Side-chain swaps in a minibinder for a phosphotransferase IIA component

The starting design is a 75-residue minibinder whose two helices lie against a helical face of the lichenan-specific phosphotransferase enzyme IIA component. All complexes here are modeled, and all binding outcomes are predictions drawn from them, not measurements.

Target: MMTTAEQIPFQLILNSGNARSFAMEALQFAKQGKMAEADEAMAKAKEAINEAHHFQTELIQSEARGEKTEISVLLIHAQDHLMNAITVKELAAEFIDLYKKLEAKGE

Starting binder: HKLNKKERATARRILREAEANEVWLNKVLATLQRLEREEGSSKIKEFLRFSQEETRKQIAITKSLIQTAKDLLAL

The binder's second helix supplies most of the interface, running from target E6 and F10 past R20 and M24 to F95 and Y99. Its first helix meets target L91, E94 and L98. Each candidate is built on and compared with the baseline, the best design so far.

Problem: Are N4Q and R13Y together a good or a bad idea for binding?

Solution: A bad idea; predicted binding drops. Q4, in the binder's opening loop, leans more on target K105, but Y13 in the first helix gives up arginine's salt bridge to target E94 and finds no steady partner. That loss may be the cost, though neither swap is tested alone.

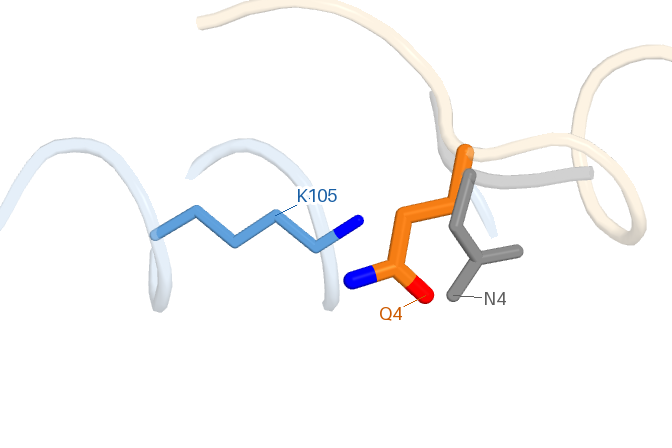
N4Q beside target K105, with the old side chain gray, the new one orange and the target blue. Each close-up shows one of several predicted models, with close polar atoms joined by dashes; a bond that most other predictions lack is treated as absent in the text.

Problem: Does I14W reduce the binder's predicted affinity?

Solution: Yes, it does. This first-helix position keeps target L91 and F95 and adds E94 and L98, but binder R13 loses its bridge to E94. The bulky ring plausibly crowds out that charge pair.

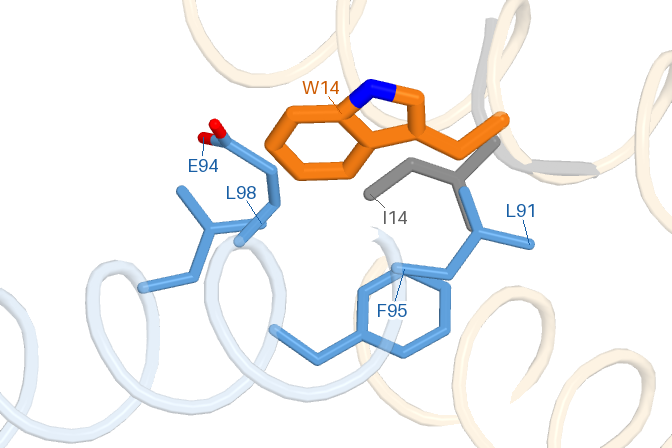
I14W among target L91, E94, F95 and L98.

Problem: After I14W and E17F, does binding go down?

Solution: Yes, it is predicted to fall. Binder W14 rests against target L91, E94 and F95, while F17, a turn along, reaches target T87 where glutamate only grazed L91. The bridge from binder R13 is again missing, and the added ring does not seem to compensate.

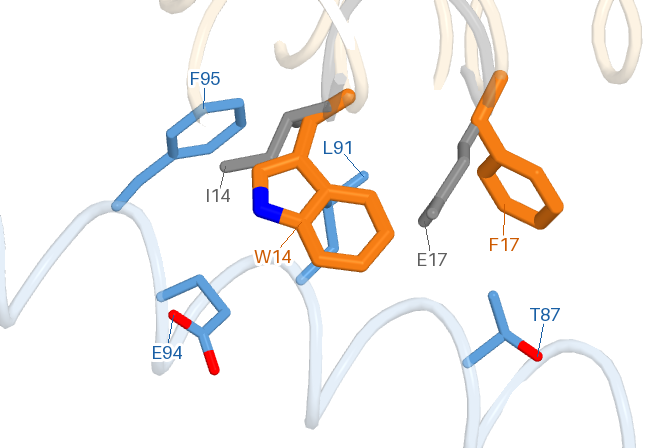
I14W and E17F with target T87, L91, E94 and F95.

Problem: Would A69V make a stronger or a weaker candidate?

Solution: Far weaker, by prediction. Binder A69, in the second helix, sits against target F95. The candidate has no reliably modeled placement, so its contacts are unknown, but there may be room here for little more than a methyl group.

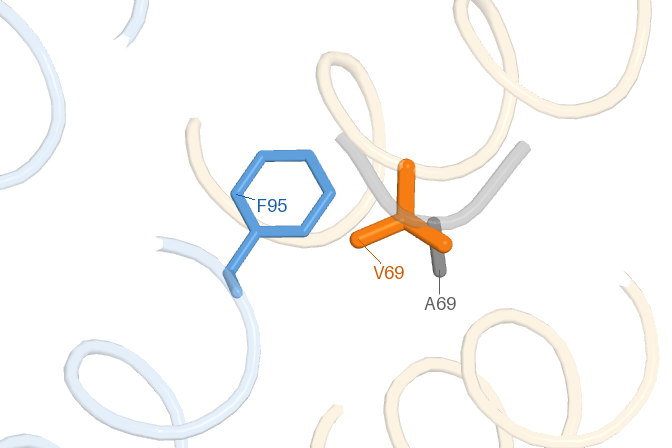
A69V next to target F95.

Problem: What do E17Y and L65I do to affinity?

Solution: They reduce it in the model. Binder Y17 covers target T87 and L91, and binder R13 loses its salt bridge. In the second helix, I65 keeps target M24 and F95 but trades L91 for V88. Either the lost charge pair or the altered hydrophobic fit could be responsible.

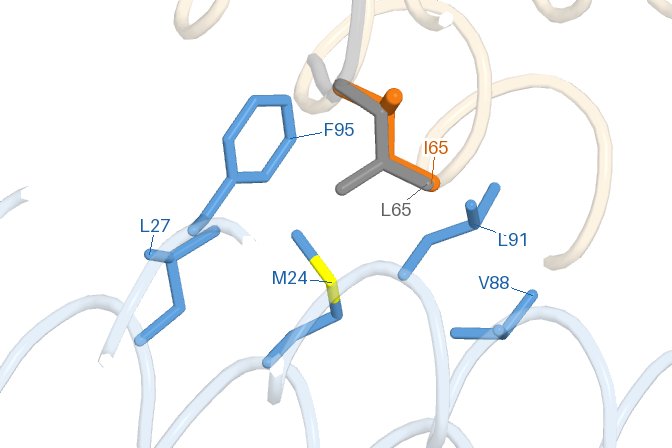
L65I with target M24, L27, V88, L91 and F95.

Problem: Is S51L a good or a bad idea for binding?

Solution: A bad one; predicted binding drops sharply. Serine in the second helix hydrogen-bonds to target H77, whereas leucine can only lie against it. Binder F47 also loses touch with target I13. The site appears to want a polar side chain.

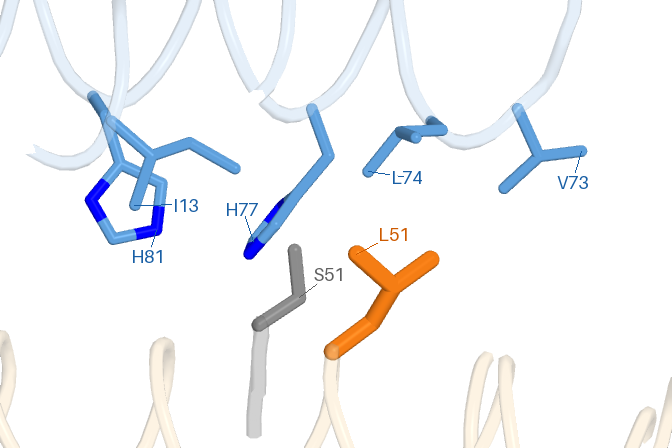
S51L near target I13, L74, H77 and H81.

Problem: Do E7Y and S64A reduce predicted affinity?

Solution: Yes, greatly. Binder E7, in the first helix, touches target L98 and K101 and pairs with K105, while S64 in the second only brushes target M24. The candidate cannot be placed with confidence, so blaming the lost negative charge is only an inference.

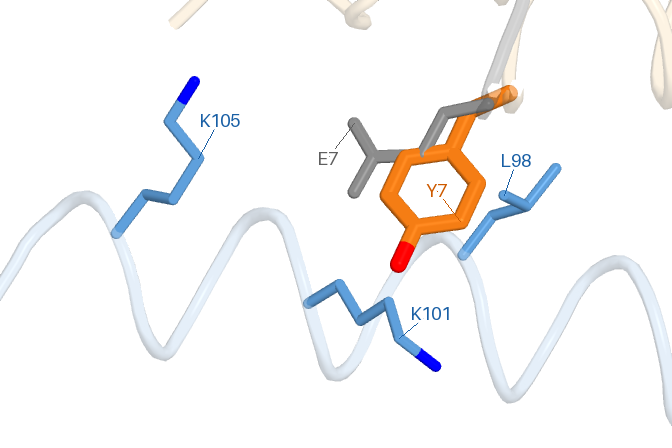
E7Y with target L98, K101 and K105.

Problem: After N4D and Q33K, does binding go down?

Solution: No, predicted binding stays about level, and the baseline is kept. Binder position 4 still only skims target K105, and position 33 in the first helix has no lasting contact either way. Binder H1 loses its hydrogen bond to the K105 backbone, which suggests that bond matters little.

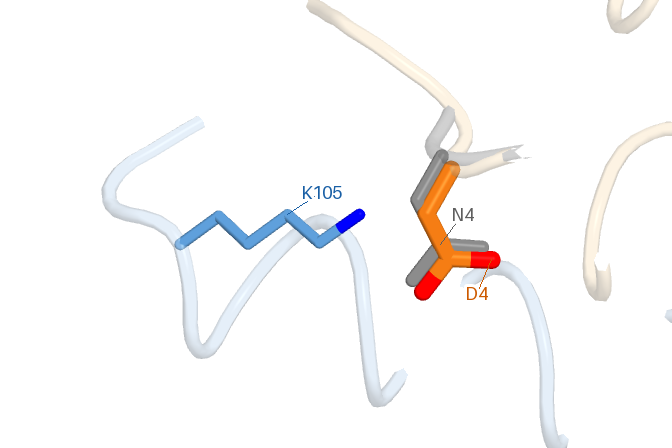
N4D beside target K105.

Problem: Would I14M with E54F be stronger or weaker?

Solution: Weaker, the prediction says. Binder M14 adds contact with target E94 and L98. In the second helix, F54 spreads over target I13, L14 and G17 but forfeits glutamate's salt bridge to R20. Extra nonpolar contact may be poor payment for that bridge, although the methionine could share the blame.

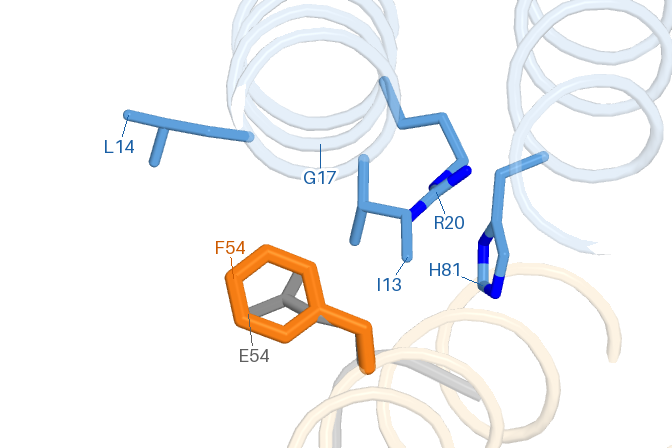
E54F with target I13, L14, G17 and R20.

Problem: What do E17F and I61F do to affinity?

Solution: They lower predicted affinity. Binder F17 lies on target T87 and L91, and binder R13 once more loses its bridge. In the second helix, F61 keeps target R20 and M24 but lets go of V88. Either ring could be at fault.

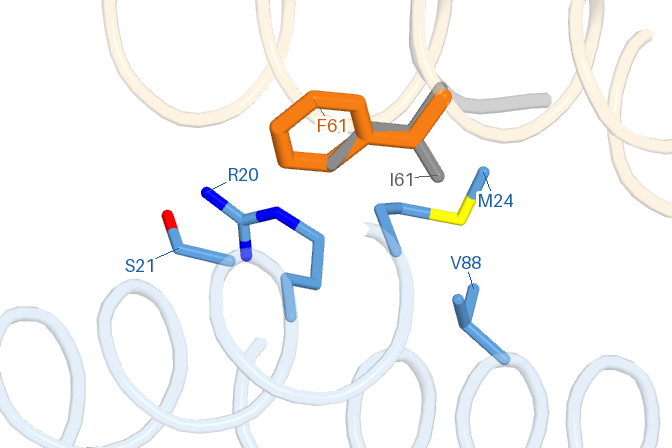
I61F with target R20, S21, M24 and V88.

Problem: Are S51D and Q58G a good or a bad idea for binding?

Solution: A good idea; predicted affinity rises, and both enter the baseline. Binder D51 hydrogen-bonds to target H81 as well as H77, and touches I13. Two turns along, G58 surrenders glutamine's hydrogen bonds to target H81 and N84. A carboxylate suits histidine partners and may outweigh that loss, but the swaps are not tested separately.

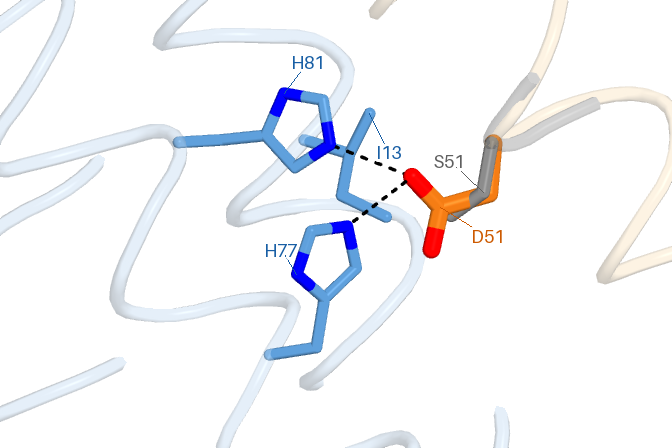
S51D with target I13, H77 and H81.

Problem: Do I14L and K43R reduce the binder's affinity?

Solution: No, they are predicted to raise it greatly, and both join the baseline. Binder L14 stays on target E94 and F95 but leaves L91. Early in the second helix, R43 keeps lysine's salt bridge to target E6 and adds one to E70. Binder T10 and W24 also settle against target L98 and N84, respectively, while binder D51 loses its bond to H77. Arginine's broad charged group or leucine's different branching may help, but neither can be credited alone.

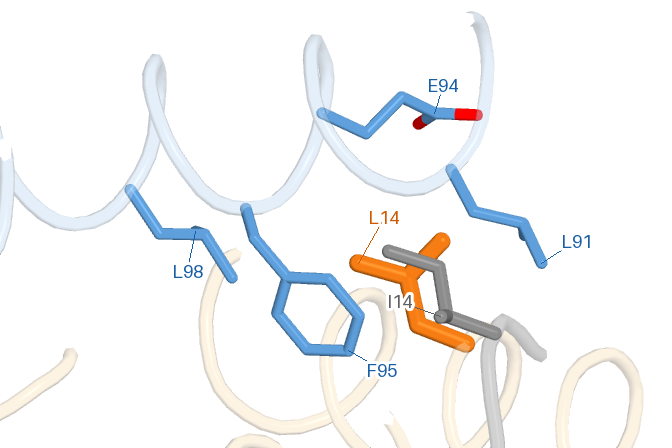
I14L among target L91, E94, F95 and L98.

Problem: After A69L, does binding go down?

Solution: Yes, predicted binding falls steeply. As with valine, the model finds no dependable arrangement for the complex. Both larger side chains fare badly, which supports the inference that binder position 69 fits tightly against target F95.

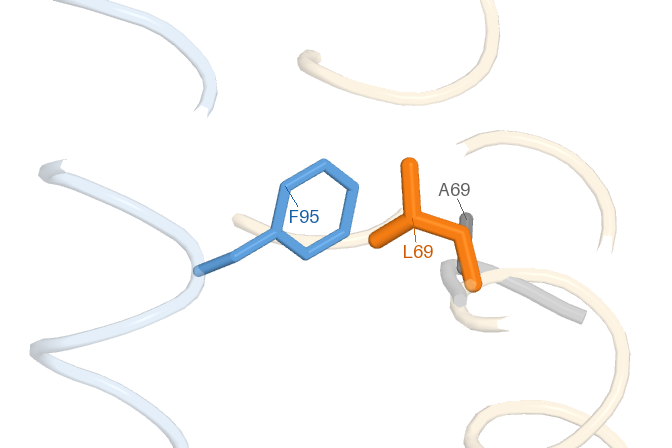
A69L beside target F95, with the candidate laid onto the baseline's pose.

Problem: Would I61D make a stronger or a weaker candidate?

Solution: Stronger, by prediction, and it becomes the baseline. Binder D61 retains isoleucine's contacts with target R20 and M24 and adds a salt bridge to R20. Binder E54 also regains its bridge to that arginine, and binder L65 picks up target V88. Two carboxylates around one positive side chain plausibly explain the gain.

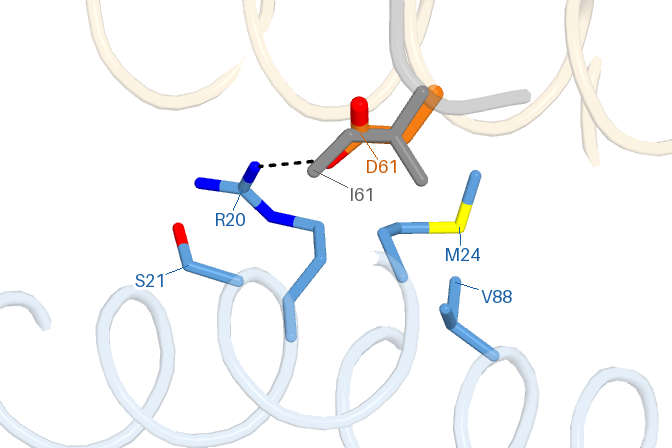
I61D with target R20, S21, M24 and V88.

Problem: What do W24N and D61W do to affinity?

Solution: They cut predicted affinity sharply. In the first helix, binder W24 lies across target D80 and N84, whereas the smaller asparagine holds on to nothing. Binder W61 touches target R20, S21 and M24, but the bridges to R20 from binder positions 54 and 61 both disappear. The lost ring contact and the lost charge pairs may each contribute.

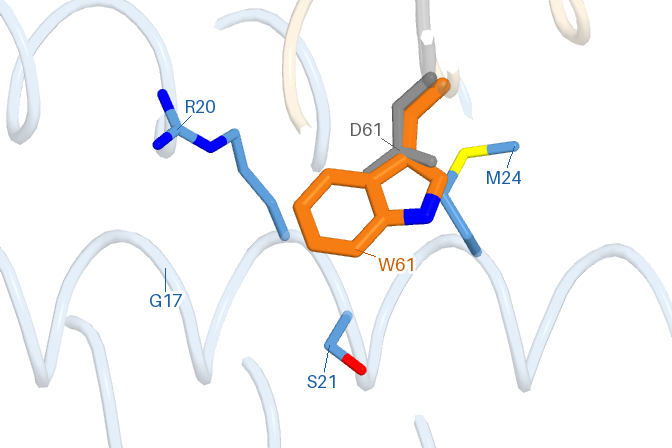
D61W with target G17, R20, S21 and M24.

Problem: Are H1W and L3V a good or a bad idea for binding?

Solution: Neither, really; predicted binding holds about steady, and the baseline stays. In the binder's opening loop, W1 moves from target K105 and G106 to Y99 and L102, while V3 meets L102 as leucine did. Binder E7, L72 and L75 each shed a contact, so gains and losses may cancel.

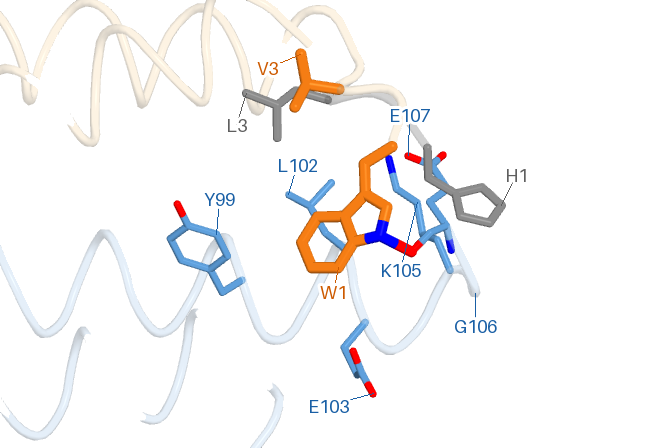
H1W and L3V near target Y99, L102, K105 and G106.

The best design overall carries I14L, K43R, S51D, Q58G and I61D. It is predicted to bind far better than the start, and its interface is modeled with confidence.

Final binder: HKLNKKERATARRLLREAEANEVWLNKVLATLQRLEREEGSSRIKEFLRFDQEETRKGIADTKSLIQTAKDLLAL

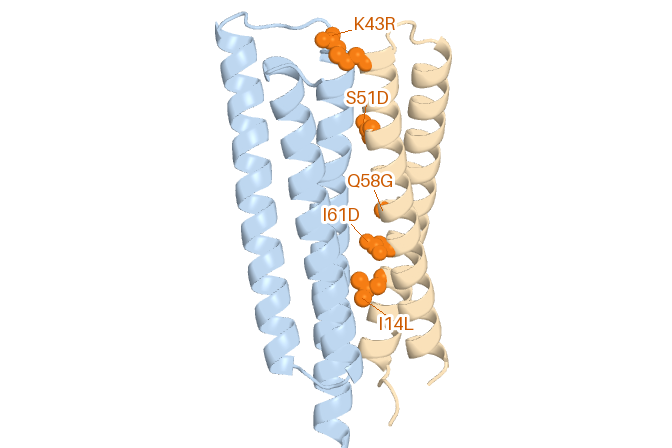
The whole final complex, with the target pale blue, the binder pale orange and the side chains that differ from the start as orange spheres.

The predictions favor a second helix with hydrophobic ends and an acidic middle. At one end, binder F47, L48 and F50 cover the patch around target F10, I13 and L74. At the other, binder L65, A69 and L72 surround target F95, with position 69 best kept small. Between them, binder D51 hydrogen-bonds to target H81, and binder E54 and D61 pair with target R20.

Elsewhere, the favored design matches charges, with binder E7, R13 and R43 facing target K105, E94 and E6, respectively. It also has leucine at binder position 14 and tryptophan at 24, though neither is tested alone. The predictions argue most strongly against valine or leucine at binder position 69 and leucine at 51, and plainly against tryptophan at 14. Aromatic rings at 7, 13, 17, 54 and 61 also look best avoided, on the less certain evidence of paired swaps.